Designing a minibinder against an HsdR N-terminal domain

This site poses a mixed chemical problem: tyrosine rings, negatively charged glutamates and the backbone of a strand lie close together, so a partner must cover greasy surfaces while accommodating polar groups. The target is a type I restriction enzyme HsdR N-terminal domain-containing protein from Cyanophyceae, and the 69-residue binder meets it with its second and third helices. All structures and outcomes here are computed predictions, not laboratory measurements.

Target sequence: MNHIFSTIDFQAIKNNPNFKEDSVREVIILPLLTSLGYQEDNIERSKTLRHPFLKVGSKKRPINLIPDYVLKVNQSYAWVLEAKKPTENIYEGDSVEQVYSYATHPEIRSNYFALCNGLEFSLFKTLDTSTPILYFSLDEITYSWQELTQYF

Starting binder: DEDDVEEILARIVEALASDERALSKFASFVRRMIHELRKNGNDELADEVEAAYKKFLRAIEEVMEALEQ

A model of the two together, with the target as the first chain:
């Protein structure tokens, strides 16, 4: 079966320490979003979100949250997608918590968020991050494609 | 017996090959299970489950290709 990643050598990605987040965005995520029907008018890339109040020690410091992709359906933010390098755990932990903070941000408030590390893809409901509702290897995307298109 | 098990597995493959939503749910369930096994230090069992899963996916692909004919 041919799929959108049929020409990608995922074993080479696993073995390539130079395949980083930028590579994941260009080689994996851009084709994925195109195949899901997203174009530049419903993708906001590198959107800066303001967090006006953070106290570090005794000082307030502004911090900026910058999601890789904020994706719109009917002018509403439907989900956030974040690229990670291939060695990153996207099933649980700090990476998931980071993207959760984007999805719950008052400027976004999306019902879903996802992570992709160039080898795997994970999708979460924002209100229940205990386990991903989709979790698959990208070389097996054919078998999750129908469900993936129904969320987006 | 072994013949009954093979017939049941073949029916499961045919059912999942024709129900894309069910197949996707099963796929995510297996990948979550493999992750949890490795997290708990059960790498040998995770490898066995992954190998069986990939064999199952090849069977699914064969049924899907037959349906295209």
């Amino acid at each position: 079966m041919n799929h959108i990643f049929s020409t990608i050598d995922f074993q080479a990605i696993k073995n390539n320490p130079n395949f980083k987040e930028d590579s994941v965005r260009e080689v994996i995520i851009l084709p994925l979003l195109t195949s899901l029907g997203y174009q530049e008018d419903n993708i906001e890339r590198s959107k800066t979100l303001r967090h006006p109040f953070l106290k570090v020690g005794s000082k307030k410091r502004p911090i900026n949250l910058i999601p890789d992709y904020v994706l719109k359906v009917n002018q509403s933010y439907a989900w956030v997608l974040e690229a990670k390098k291939p060695t990153e755990n996207i099933y649980e932990g700090d990476s998931v918590e980071q993207v959760y903070s984007y999805a719950t941000h008052p400027e976004i408030r999306s019902n879903y968020f996802a992570l992709c590390n160039g080898l795997e893809f994970s999708l979460f409901k924002t209100l229940d991050t205990s386990t991903p509702i989709l979790y698959f290897s990208l070389d097996e995307i054919t078998y999750s494609w129908q469900e993936l298109t129904q969320y987006f | 017996d072994e013949d009954d098990v093979e017939e049941i597995l073949a029916r499961i493959v045919e059912a999942l090959a024709s129900d894309e939503r069910a197949l996707s749910k099963f796929a995510s369930f297996v990948r979550r299970m493999i992750h949890e096994l490795r997290k708990n230090g059960n790498d040998e069992l995770a490898d066995e489950v992954e190998a069986a899963y990939k064999k199952f996916l090849r069977a699914i692909e064969e049924v899907m290709e037959a349906l295209e004919q």

Each step makes replacements in the working design, the best binder so far, and is compared with it.

1. Q: Does E61→M improve or worsen predicted binding? A: It worsens it. Binder E61, in helix 3, touches target M1 and hydrogen-bonds to its backbone. The methionine variant cannot be placed confidently, so the cause is uncertain.

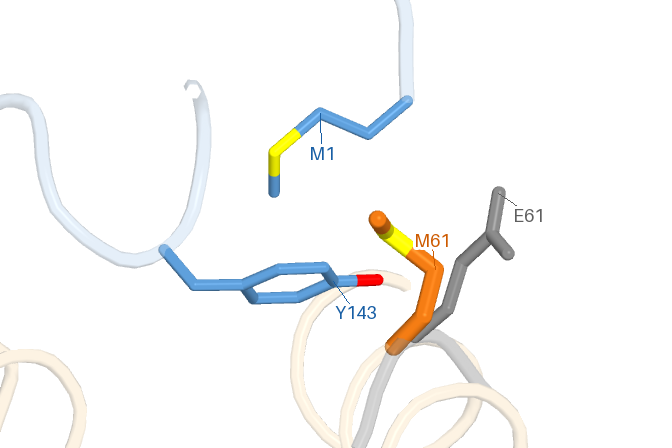
E61→M near target M1 and Y143, with the old side chain gray, the new one orange and target residues blue. These views use one predicted model apiece and draw its polar contacts as dashes; a bond that most other predictions lack is treated as absent in the text.

2. Q: Is the E20→P/A27→V variant predicted to bind less or more avidly? A: Far more avidly, and it becomes the working design. In helix 2, proline keeps the glutamate's contact with target Q146, while valine rests against target Y143 where alanine only grazed Y135 and S144. Binder S24 switches its hydrogen bond from target E147 to S144, binder Y53 gains one to target E140, and binder K25 loses its salt bridge. Better nonpolar filling may help, but neither replacement can be credited alone.

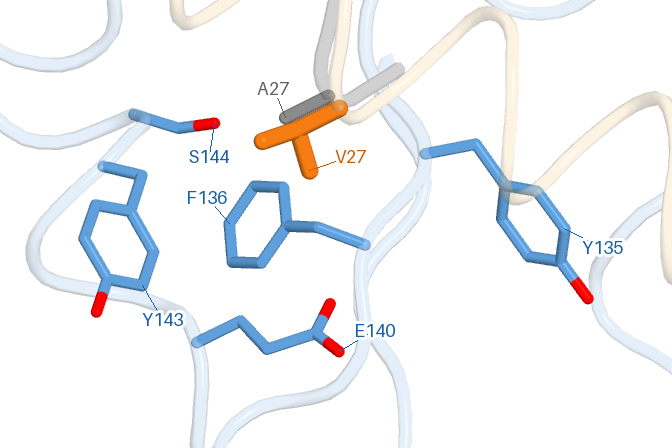
A27→V among target Y135, F136, E140, Y143 and S144.

3. Q: Is the binder improved by V27→P/R31→M? A: It appears not; predicted binding is far worse. The valine's contact with target Y143 and the arginine's salt bridge to target E140 give way to an uncertain pose. Proline may distort helix 2, and methionine has no charge; either could be responsible.

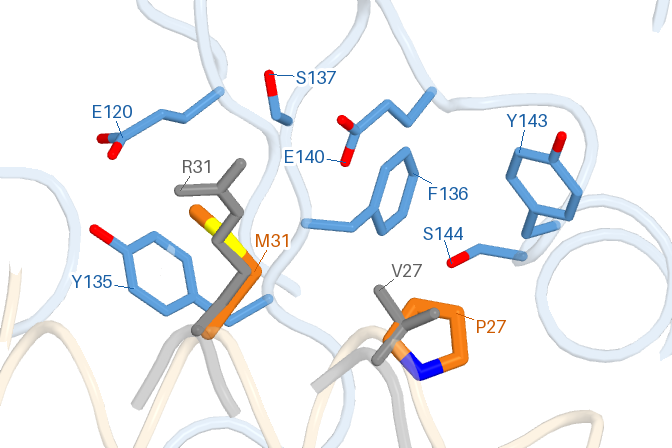
V27→P/R31→M near target Y135, F136, E140 and Y143.

4. Q: Does S28→P help or harm modelled binding? A: It harms it greatly. Binder S28 lies against target L134 and Y135 and hydrogen-bonds to the Y135 backbone. No reliable pose emerges with proline, which lacks the hydroxyl and probably disrupts the helix.

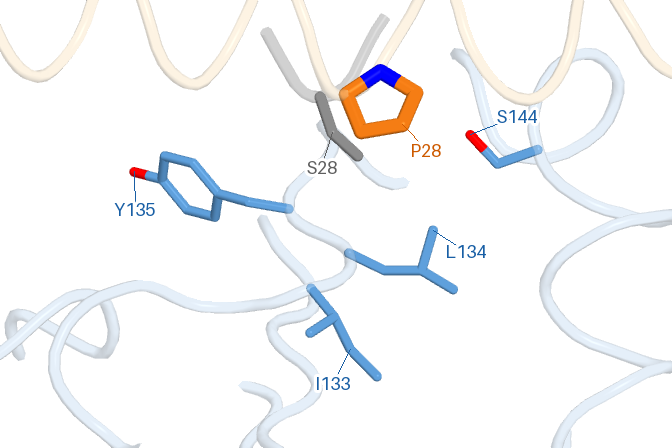
S28→P beside target I133, L134 and Y135.

5. Q: Should the V27→M variant bind less or more avidly? A: Much less avidly, by prediction. Methionine still meets target Y143 and also reaches E140, but binder S24 loses target S144 and binder S28 loses target L134. The longer side chain may nudge helix 2 out of place.

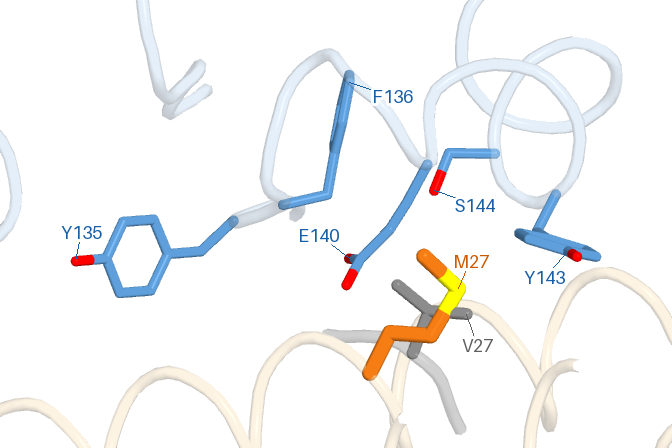
V27→M among target Y135, F136, E140 and Y143.

6. Q: Does R31→I/E61→P make a better binder? A: It appears not; computed binding falls sharply. The binder gives up the side chains that pair with target E140 and bond to target M1, and its placement becomes uncertain. Lost charge and a proline in helix 3 are both plausible causes.

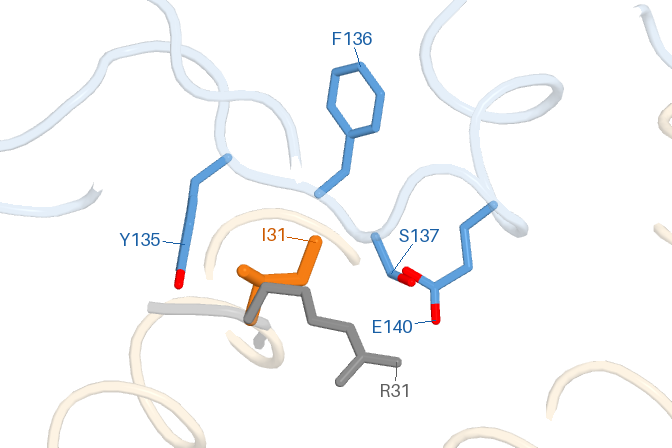
R31→I near target Y135, F136 and E140, with the variant laid onto the earlier design's pose.

7. Q: Does S28→D improve or worsen predicted binding? A: It worsens it greatly. Aspartate only brushes target Y135, losing serine's backbone hydrogen bond and its contact with target L134. Binder P20 and S24 also lose their contacts with target Q146 and S144. A carboxylate cannot donate a hydrogen bond and is costly to bury, which may explain the loss.

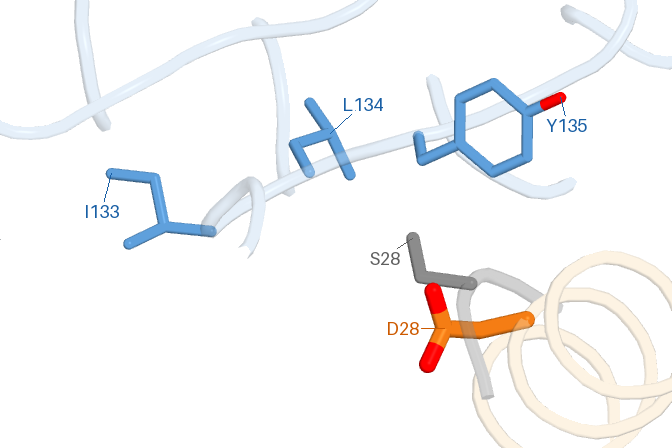
S28→D beside target I133, L134 and Y135.

8. Q: Is the K39→R variant expected to bind less or more avidly? A: About equally avidly. Both side chains reach from helix 2 to form a salt bridge with target E92, so either positive group seems adequate. The working design keeps lysine.

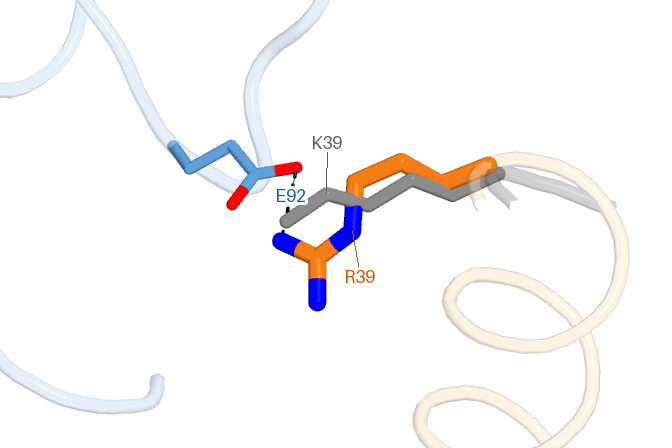
K39→R facing target E92.

9. Q: Is the binder improved by E68→A? A: It appears not; the prediction hardly changes. Binder E68, near the end of helix 3, only skims target M1, and alanine makes no lasting contact. There seems little to lose, and E68 stays.

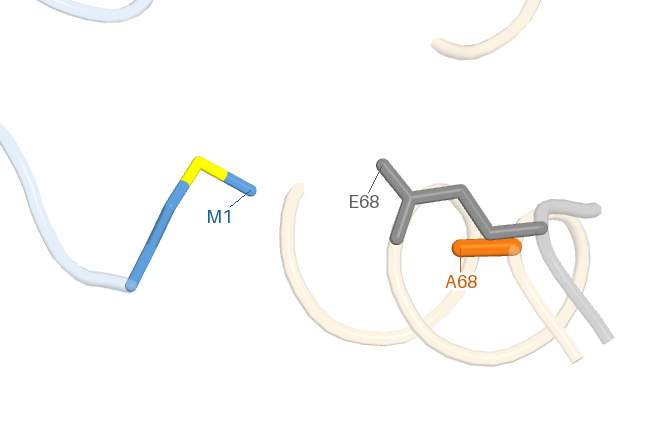
E68→A near target M1.

10. Q: Does V27→I strengthen or weaken modelled binding? A: It weakens it greatly. Isoleucine touches target Y143 as valine does, while binder E36 loses its packing on target Y91 and nears the like-charged E92. These contacts do not explain so large a drop, though together with the methionine result it suggests little room beyond valine.

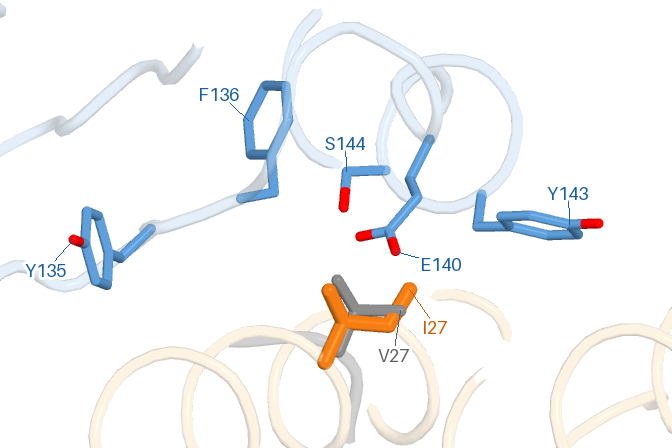
V27→I among target Y135, F136, E140 and Y143.

11. Q: On the present working design, is E61→M predicted to bind less or more avidly? A: About equally avidly. Methionine gives up the hydrogen bond to target M1 but lies against both M1 and Y143, perhaps an even trade. It is not kept, but the contrast with step 1 shows that a replacement's effect can depend on its background.

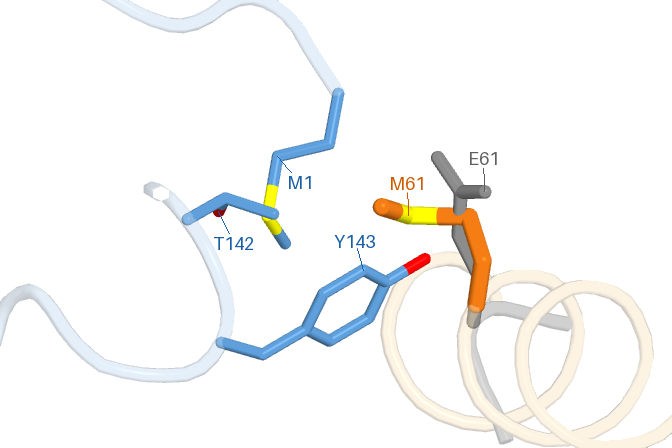
E61→M near target M1, T142 and Y143.

12. Q: Is the binder improved by R31→A? A: It appears not; predicted binding is much worse. Alanine still touches target Y135 but loses F136 and the salt bridge to E140. Binder R32 also lets go of target P132. This lone replacement suggests that arginine's reach, its charge or both support the interface.

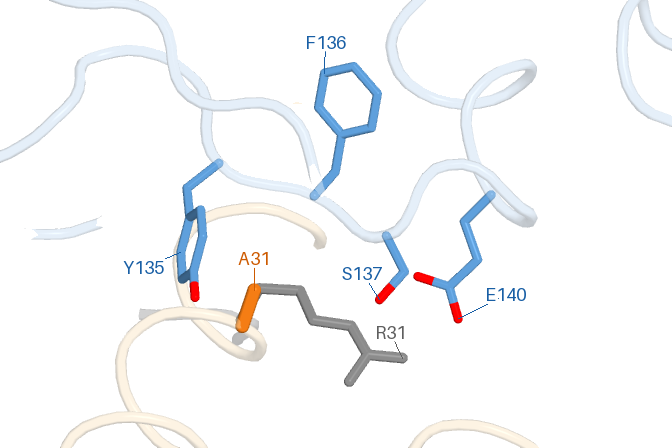
R31→A near target Y135, F136, S137 and E140.

13. Q: Does L23→I/R31→Q improve or worsen computed binding? A: It worsens it greatly. Isoleucine preserves leucine's contact with target Y143, while glutamine keeps target Y135 but loses F136 and the E140 salt bridge. The missing charge fits step 12, although the isoleucine may contribute too.

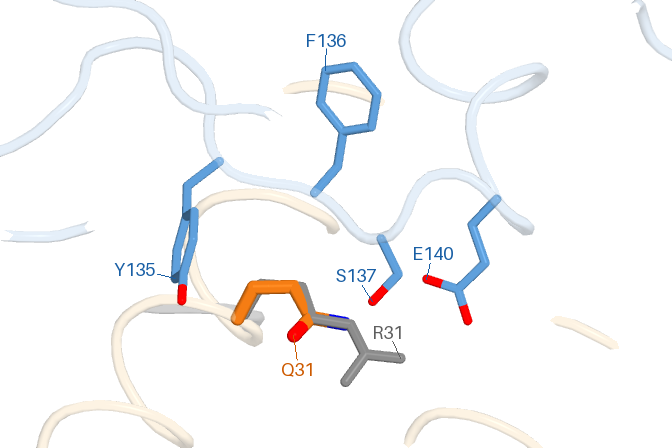
R31→Q near target Y135, F136, S137 and E140.

14. Q: Is the L57→E variant expected to bind less or more avidly? A: Far less avidly. Binder L57, in helix 3, nestles against target E140 and Y143. Glutamate keeps touching Y143 and hydrogen-bonds to it, but brings negative charge beside E140. Repulsion and the loss of a greasy side chain probably outweigh both that bond and a new salt bridge from binder K54 to target E140.

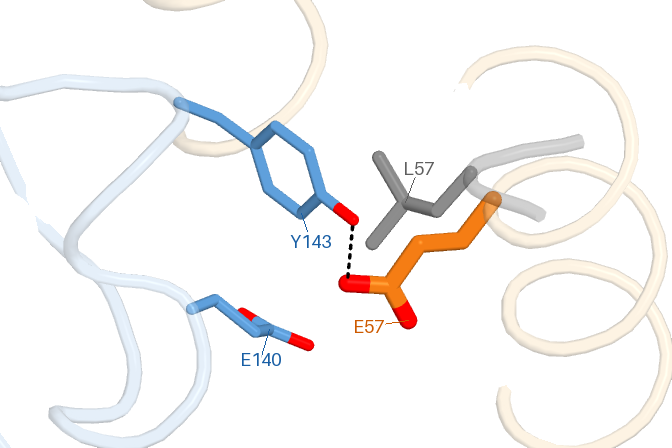
L57→E beside target E140 and Y143.

15. Q: Is the binder improved by S28→T? A: It appears so; predicted binding is stronger, and this becomes the working design. Threonine retains serine's contacts with target L134 and Y135, including the backbone hydrogen bond. Binder V27 gains target F136 and binder R32 gains target T131, although hydrogen bonds to target S144 and P132 disappear. The added methyl may tighten the fit while preserving the hydroxyl that proline and aspartate lack.

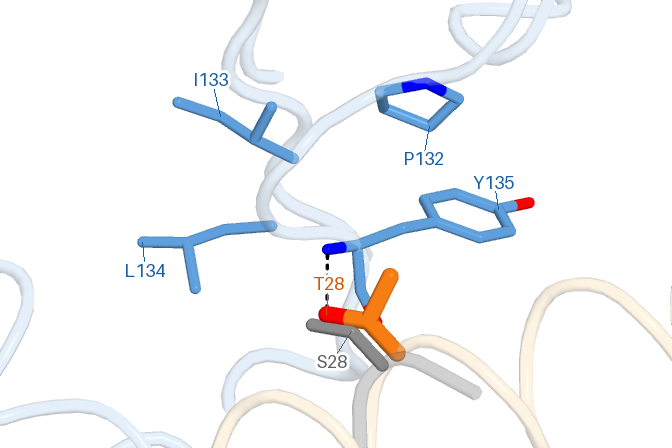
S28→T beside target P132, I133, L134 and Y135.

16. Q: With T28 in place, does E61→M improve or worsen predicted binding? A: Neither; it looks neutral. Methionine again exchanges the hydrogen bond to target M1 for packing against M1 and Y143, and the backbone of binder L57 gains a bond to target Y143. The changes seem to cancel, and E61 stays.

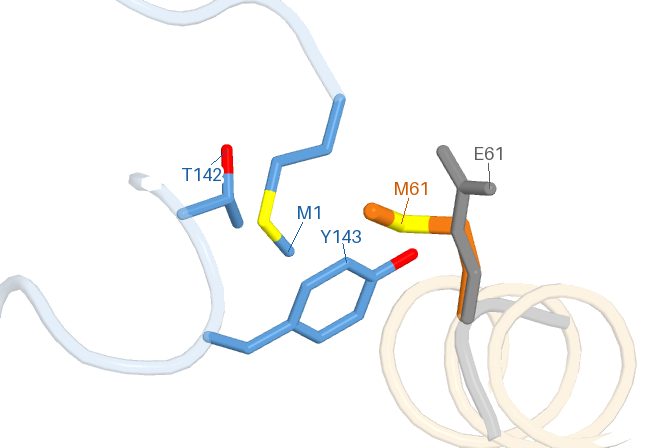
E61→M beside target M1, T142 and Y143.

17. Q: Is the E65→I variant predicted to bind less or more avidly? A: About equally avidly. In helix 3, glutamate's hydrogen bond to the backbone of target M1 becomes a nonpolar contact with the same residue. The target's terminus seems to accept either, and E65 stays.

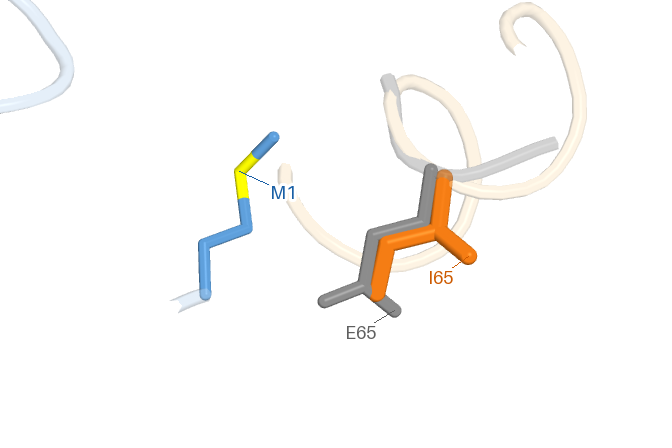
E65→I near target M1.

18. Q: Is the binder improved by I12→V? A: It appears not; modelled binding is much the same. Neither side chain at this helix 1 position makes steady contact with the target, which probably explains the indifference. I12 is retained.

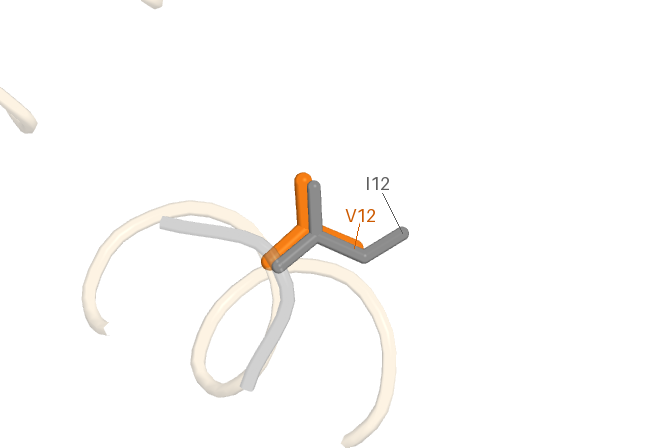
I12→V, with no target residue close enough to be drawn.

The best design overall comes from step 15 and carries E20→P/A27→V/S28→T. It has a confidently modelled interface and is predicted to bind far better than the starting binder.

Final binder: DEDDVEEILARIVEALASDPRALSKFVTFVRRMIHELRKNGNDELADEVEAAYKKFLRAIEEVMEALEQ

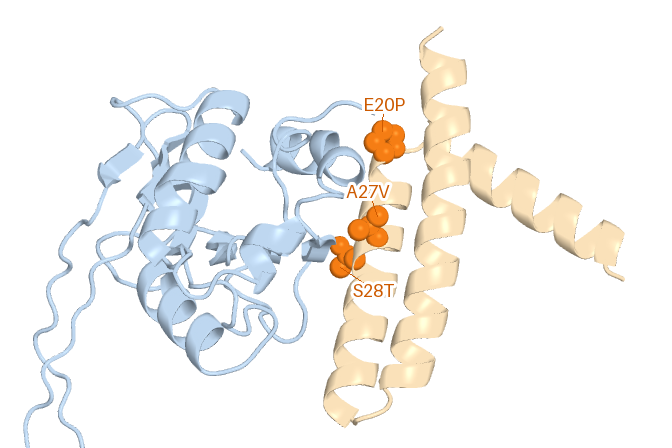
The final complex, with the target pale blue, the binder pale orange and side chains that differ from the start as orange spheres.

The predictions favor a closely fitted helix 2 supported by helix 3. Binder position 27 suits compact valine against target F136 and Y143, a choice that arrives together with P20. Position 28 wants a small hydroxyl-bearing side chain, preferably threonine, bonding to the backbone of target Y135. Position 31 favors arginine paired with target E140, and position 57 favors leucine over an acid beside target E140 and Y143. Binder L23, H35 and Y53 also meet target Y143, Y135 and E140 respectively, though their individual worth is untested.

The edges look more forgiving: lysine or arginine serves at binder position 39, and positions 65 and 68 tolerate the replacements tried, as does 61 once P20 and V27 are present. The predictions argue against side chains larger than valine at 27, removing the arginine at 31, negative charge at 28 or 57, and proline in the middle of the contacting helices.